The starting design was a nanobody (VHH) set against a largely helical surface of a putative pre-16S rRNA nuclease from a Clostridiales bacterium. All structures and outcomes here are model predictions, untested by experiment.

Target: MQYFRKMGIDYGKARMGVAFSDLSCTIASADHIYKTQTEEKDLQYFKSLIAQKSVNLVVFGLPLNADGTVCEMTEVVQSFANKLKDFANVEVAFQDERYTSFEAEEYLKEAGIKWEKRKELLDKVSAQIILQNYLDEHPKQ

Starting nanobody: QVQLVESGGGLVQVGGSLRLSCVVSGSRSLIIAIGWYRQAPGKRREMVADIILANLLLYAGSVKGRFTISRDNAKKTSYLQMNNVKPEDTGVYYCRLFLKRSYWGQGTQVTVSS

The two are predicted to dock like this:
Amino acid sequence: MQYFRKMGIDYGKARMGVAFSDLSCTIASADHIYKTQTEEKDLQYFKSLIAQKSVNLVVFGLPLNADGTVCEMTEVVQSFANKLKDFANVEVAFQDERYTSFEAEEYLKEAGIKWEKRKELLDKVSAQIILQNYLDEHPKQ
Amino acid sequence: QVQLVESGGGLVQVGGSLRLSCVVSGSRSLIIAIGWYRQAPGKRREMVADIILANLLLYAGSVKGRFTISRDNAKKTSYLQMNNVKPEDTGVYYCRLFLKRSYWGQGTQVTVSS
């Protein structure tokens, strides 16, 4: 039986957070930060990574305005996701990420992590939260 | 609903060792962060040790080198191994889990006697 992972991406113009699920698609774990380059290089990088990790679904965090309306970044993320879907022959999904980083940042503050290190960690935490929220809402049947 | 149950507290002599356990139910994993906090009488609750993401371990300066935090994802349990305990380690120890928000256990008392 072939098993697949899910991937989570916190897309950013400078950096992207990357997370993977386990083979049971129950637990998300932050994996790394990818430094954003050109779109062509980014697509090729993720196509190779998708193959290496046996990914069948990529979940993107969907940045929206607080009221749920689209913003420029929403369209940027959707455009990249659709290109990746075609380029890597993989399914994509979106996870609403409004308000997800506020509570993570408050946790890191209370744990005593200073501002500079908190910013660094939030990119990884965001990718993991995006993917974990998706997995929790879509339990494997 | 997520629930956390601490155990393993009790009386321990100065210089001794104690192992605390925190069993998580109602969640599939110990995913973003799981940690231990403590509160001494009349003091604010403070972080003791924390595991953030897969591999970031944090310790309060006062326990570094003496306490070790670990987790077992299969058992959904976090452990705090307390070695070479001191009177200042006395307090109620709380397990904290972060998923989308923080969840707290009810606490387990640790009392260090001379």

Numbering is sequential along each chain, rather than by an antibody scheme. The binder's A33, D50, I52, R96 and F98 gathered around target Y107, while CDR1 and CDR2 also reached the helix carrying target L121, V125 and I129. Each step mutated the reference, the best binder so far.

## Step 1: D50→E/L56→I

In CDR2, D50 hydrogen-bonded to target Y107, and L56 lay against target L121. The variant was a drop, predicted to bind far worse. It had no reliable pose; the longer glutamate may have misplaced the hydrogen bond.

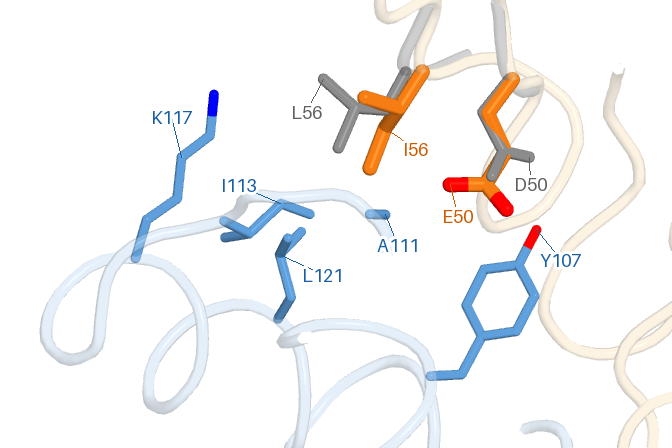
D50→E/L56→I overlaid on the reference pose near target Y107 and L121, with old side chains gray, new ones orange and target residues blue. Here and below, any dashes link polar atoms that lie close in one sampled model; the discussion ignores those that don't recur across predictions.

## Step 2: S29→R/I31→F/F98→N

In CDR1, S29 grazed target I27 and Q132, and I31 grazed Q128. CDR3's F98 rested on target E103, A104 and Y107. Within the binder, these changes sharply decreased predicted affinity. No clear pose emerged, perhaps because asparagine suited F98's nonpolar seat poorly.

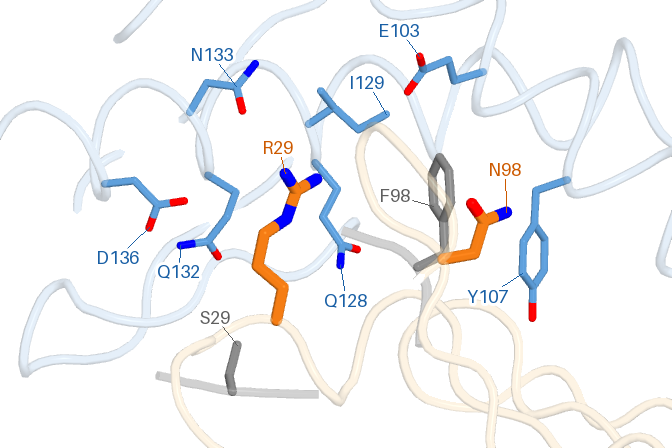
S29→R and F98→N overlaid on the reference pose near target Y107 and Q132.

## Step 3: A33→Q/F98→Y

Both A33, in CDR1, and F98 touched target Y107. According to the structural model, the pair greatly decreased binding. Docking was uncertain, but both replacements added polar bulk where space may be tight.

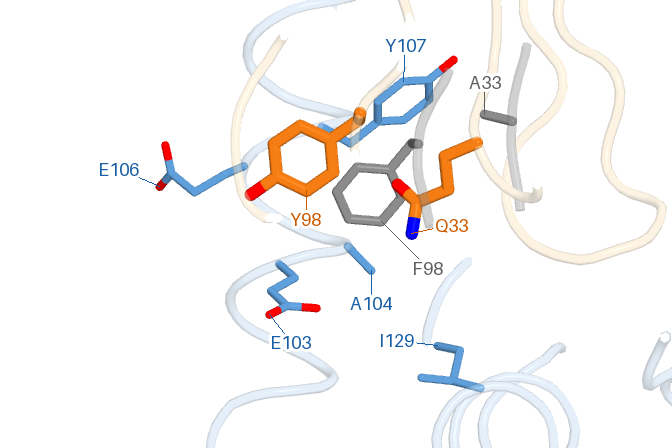
A33→Q/F98→Y beside target A104 and Y107.

## Step 4: L58→G/F98→I

CDR2's L58 covered target I113, and F98 sat against the Y107 helix. This variant was another drop, with much weaker predicted binding and no dependable pose. Glycine removed a hydrophobic side chain, though isoleucine's branched shape could also have hurt.

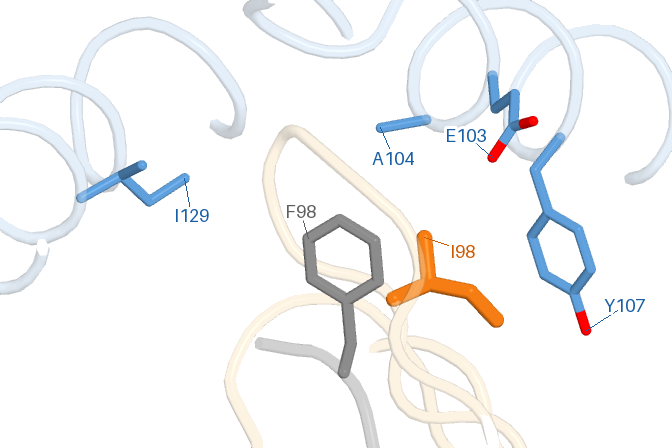
F98→I near target E103, A104 and Y107.

## Step 5: I31→D/F98→L/R101→Y

Flanking the well-packed F98, I31 brushed target Q128 and CDR3's R101 brushed target E103. The changes cut the binder's expected affinity steeply. Without a credible pose, their effects could not be separated.

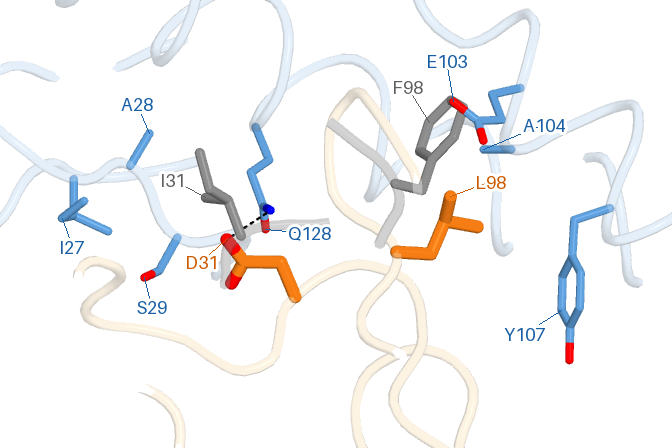
I31→D and F98→L near target Q128 and Y107.

## Step 6: I32→L/F98→L

CDR1's I32 leaned on target Q128 and I129, near F98's seat at A104. The model had binding falling heavily. Both swaps were hydrophobic, and no trustworthy pose was available to explain the loss.

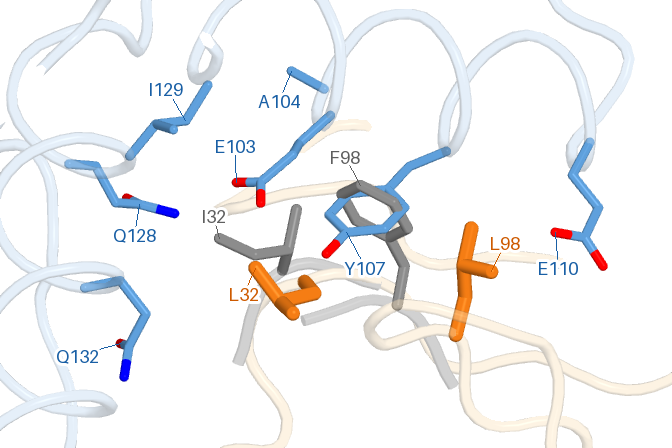
I32→L/F98→L near target A104, Y107 and I129.

## Step 7: R28→L/I32→A

CDR1's R28 skimmed target T26 and I27, while I32 met Q128 and I129. The variant was dropped, predicted to bind far worse. Its placement was uncertain; losing arginine's long polar side chain was one possible cause.

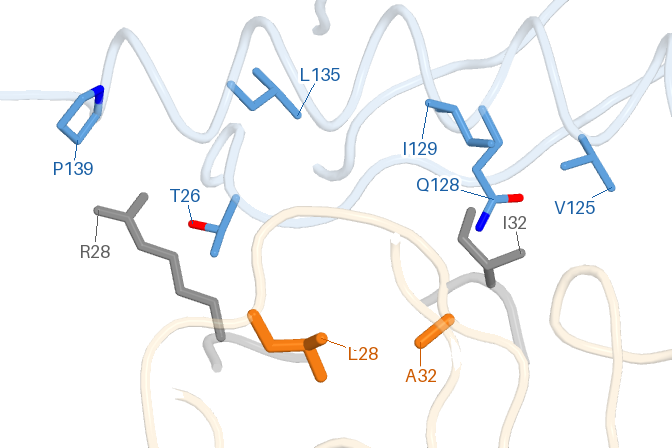
R28→L/I32→A overlaid on the reference pose near target T26 and I129.

## Step 8: S29→K/D50→N

Binder S29 lay loosely by target Q132, and D50 bonded to target Y107. Together, the changes greatly lowered predicted affinity, leaving no firm pose. Asparagine keeps aspartate's size without its charge, so the charge may matter, although lysine could be responsible.

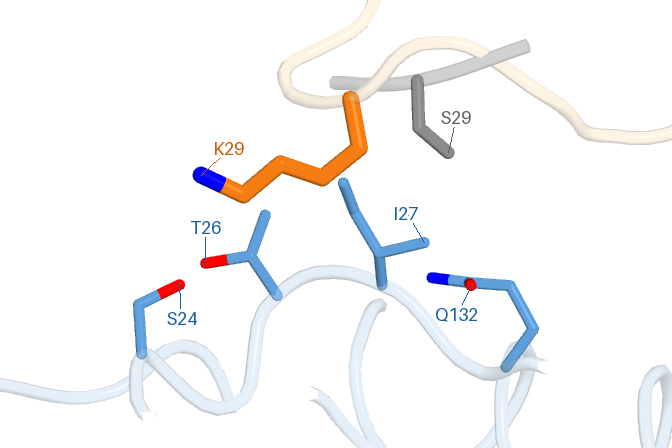
S29→K overlaid on the reference pose near target I27 and Q132.

## Step 9: R28→T/F98→Q

R28 sat lightly on target T26 and I27, and F98 spanned E103, A104 and Y107. According to the model, the mutations decreased binding. The pose shifted: T28 grazed target D136, Q98 kept only Y107, and binder R96 stopped packing on that ring. Glutamine probably covered the patch less well.

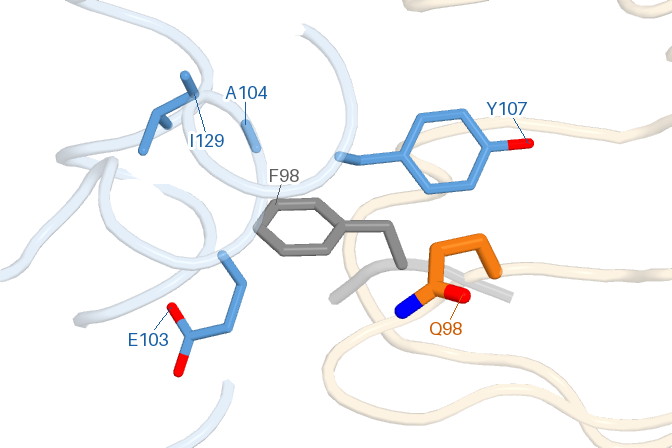
F98→Q near target E103, A104 and Y107.

## Step 10: L56→Y/S102→I

L56 touched target L121, while CDR3's S102 scarcely reached target Y107. The variant was a keeper, predicted to bind better, and became the reference.

Y56 spread across target I113, K117 and L121. I102 packed on target E106 and Y107, with a backbone hydrogen bond to E103. The binder's framework Y37 also gained hydrogen bonds to the backbone of target E110 and A111. Both larger side chains plausibly buried more surface, though neither was tested alone.

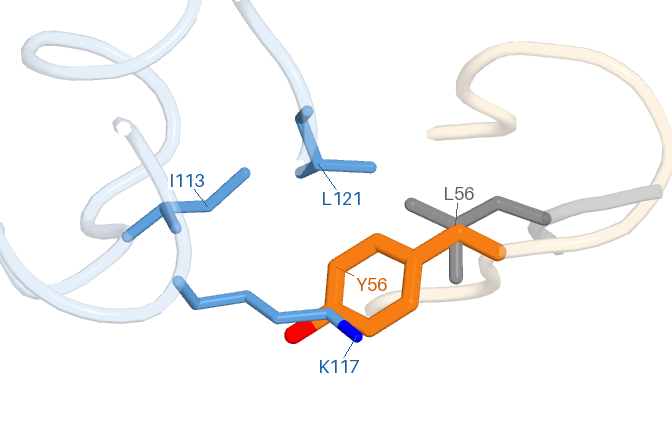
L56→Y among target I113, K117 and L121.

## Step 11: S29→E/D50→R/L58→I

Binder S29 now rested on target Q132, D50 held Y107, and L58 covered I113. These changes strongly decreased the binder's predicted affinity.

I58 kept its contact, but R50 left Y107 for target A111, and E29 put a negative charge near target D136. Binder Y37 lost its hydrogen bonds too. Repulsion and lost bonding probably added up.

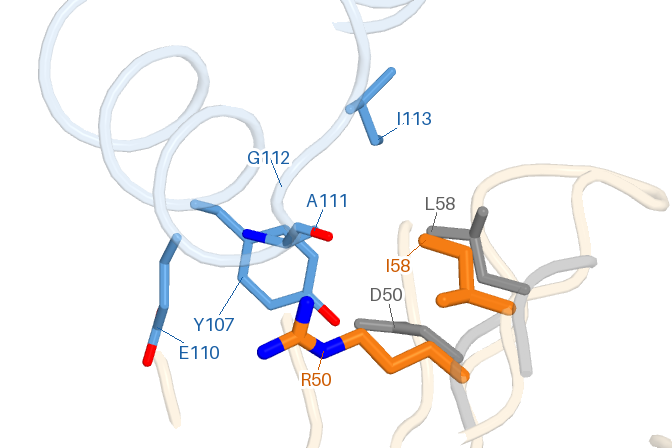
D50→R and L58→I near target Y107, A111 and I113.

## Step 12: L53→Y/R96→L

CDR2's L53 lay on target K124 and V125. CDR3's R96 packed on target Y107, bonded to its backbone and formed a salt bridge with E110. In the structural model, the pair greatly weakened binding.

Y53 moved onto target L121 and L122 while keeping V125. L96 still touched Y107 but lacked arginine's polar links, and binder Y37's bonds vanished again. Those losses were the likeliest cost.

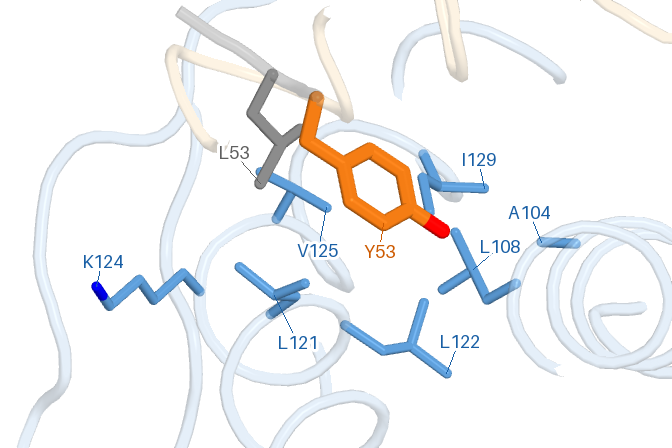
L53→Y near target L121, L122 and V125.

## Step 13: S29→N/I32→A/I34→M

In CDR1, S29 touched target Q132, I32 now packed on V125 and I129, and I34 grazed Y107. This was a keeper, with stronger predicted binding, and all its mutations carried forward.

N29 hydrogen-bonded to target Q132 and D136, which a neutral amide can do without charge repulsion. That probably helped, since A32 kept only V125 and M34 stayed marginal. Binder F98 also reached V125. I32→A had been part of step 7's loss, so its partners or background evidently mattered.

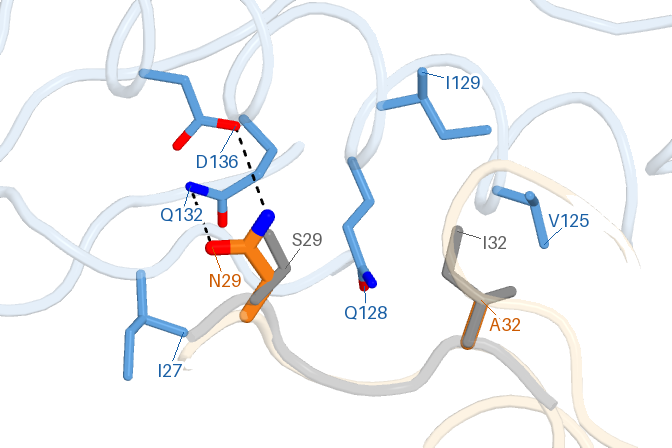
S29→N and I32→A near target V125, Q132 and D136.

## Step 14: F98→L/K100→S

F98 now contacted target E103, A104, Y107, V125 and I129. CDR3's K100 hydrogen-bonded to target N133 and paired with D136. Within the binder, the changes increased predicted affinity, making this the new reference.

L98 nestled against target A104, Y107 and I129, S100 made only glancing contacts, and binder R101 settled onto target E103. With a salt bridge gone, the contacts do not readily explain the gain. F98→L had appeared in the losses of steps 5 and 6, so leucine's fit may depend on its neighbors.

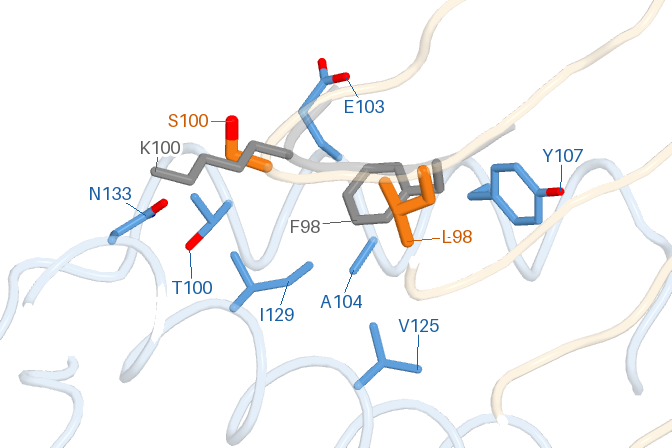
F98→L/K100→S near target A104, Y107, I129 and N133.

## Step 15: R28→L/A33→K/R96→F

R28 now packed on target T26 and I27, A33 abutted Y107, and R96 bridged Y107 and E110. According to the model, binding decreased drastically. No convincing pose remained. Lysine may have crowded the tyrosine, and phenylalanine cannot form a salt bridge.

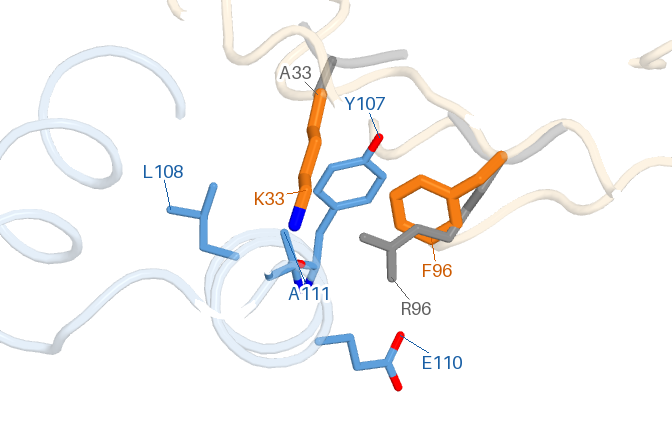
A33→K and R96→F overlaid on the reference pose near target Y107 and E110.

## Step 16: L53→P/R96→K/S100→N

L53 covered target K124 and V125, R96 held Y107 and E110, and S100 hovered near N133. The variant was a drop, expected to bind much worse.

K96 preserved the salt bridge but lost the bond to Y107's backbone, suggesting that charge alone was insufficient. P53 kept only V125 and may have distorted CDR2, as binder Y56 slipped off target I113. N100 remained peripheral.

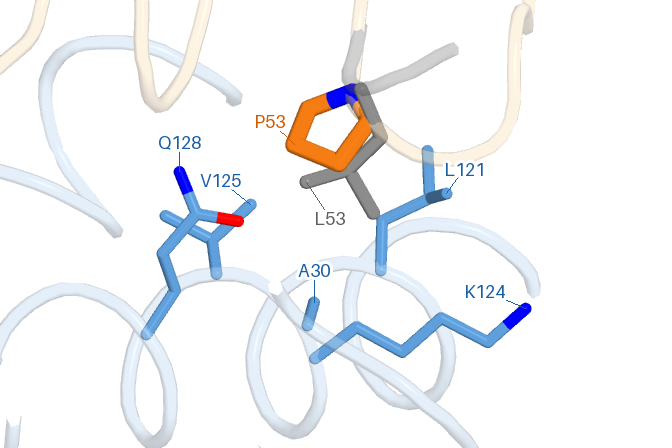
L53→P near target K124 and V125.

## Step 17: G35→N/D50→L/S100→Y

The backbone of CDR1's G35 hydrogen-bonded to target Y107, as did D50, while S100 brushed I129 and N133. The changes severely reduced predicted affinity, and the pose was unresolved. Adding a side chain at 35 and removing the carboxylate at 50 could each have spoiled the tyrosine's polar pocket.

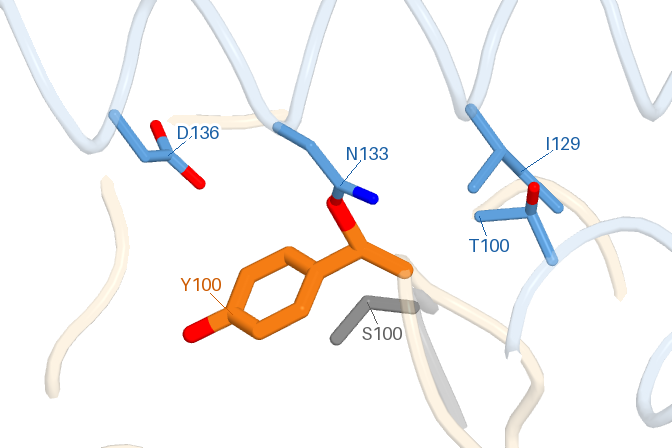
S100→Y near target T100, I129, N133 and D136.

## Step 18: R28→V/Y56→N

R28 rested on target T26 and I27, and Y56 on I113, K117 and L121. The structural model showed decreased binding.

N56 reached only L121, V28 merely grazed target D136, and binder N29 lost Q132. The shorter side chains apparently gave up useful coverage at both edges of the interface.

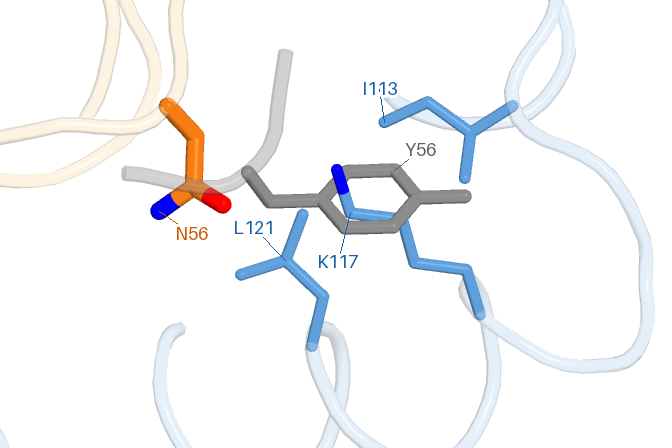
Y56→N near target I113, K117 and L121.

## The final design

The best design came from step 14 and carried S29→N/I32→A/I34→M/L56→Y/F98→L/K100→S/S102→I. It was predicted to bind far better than the start, with a confidently modelled interface.

Final nanobody: QVQLVESGGGLVQVGGSLRLSCVVSGSRNLIAAMGWYRQAPGKRREMVADIILANYLLYAGSVKGRFTISRDNAKKTSYLQMNNVKPEDTGVYYCRLLLSRIYWGQGTQVTVSS

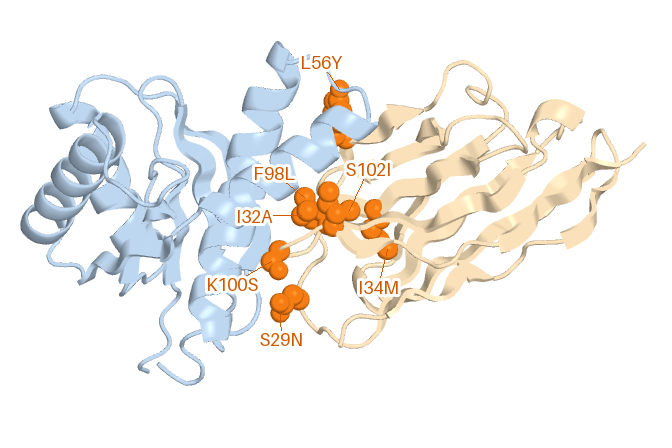
The final complex, with the target pale blue, the binder pale orange and side chains that differ from the start as orange spheres.

## What this target wants

The predictions favor a close enclosure of target Y107. On the binder, that means small A33 and G35, aspartate at 50 for a hydrogen bond, and arginine at 96 to reach both Y107's backbone and E110. Hydrophobic I52, I102 and residue 98 complete the packing, with phenylalanine or leucine at 98 depending on context.

Around this core, the models favor nonpolar coverage of target I113, L121 and V125 by binder L53, Y56 and L58. At the rim, they favor binder R28 against target T26 and I27, neutral N29 bonding to Q132 and D136, and binder Y37 bonding to the backbone of E110 and A111.

Predicted losses accompanied larger residues at binder 33 or 35, charge at 29, polar side chains at 98, and every tested replacement of R28, D50 or R96. Because mutations always came in groups, these preferences remain inferences rather than isolated effects.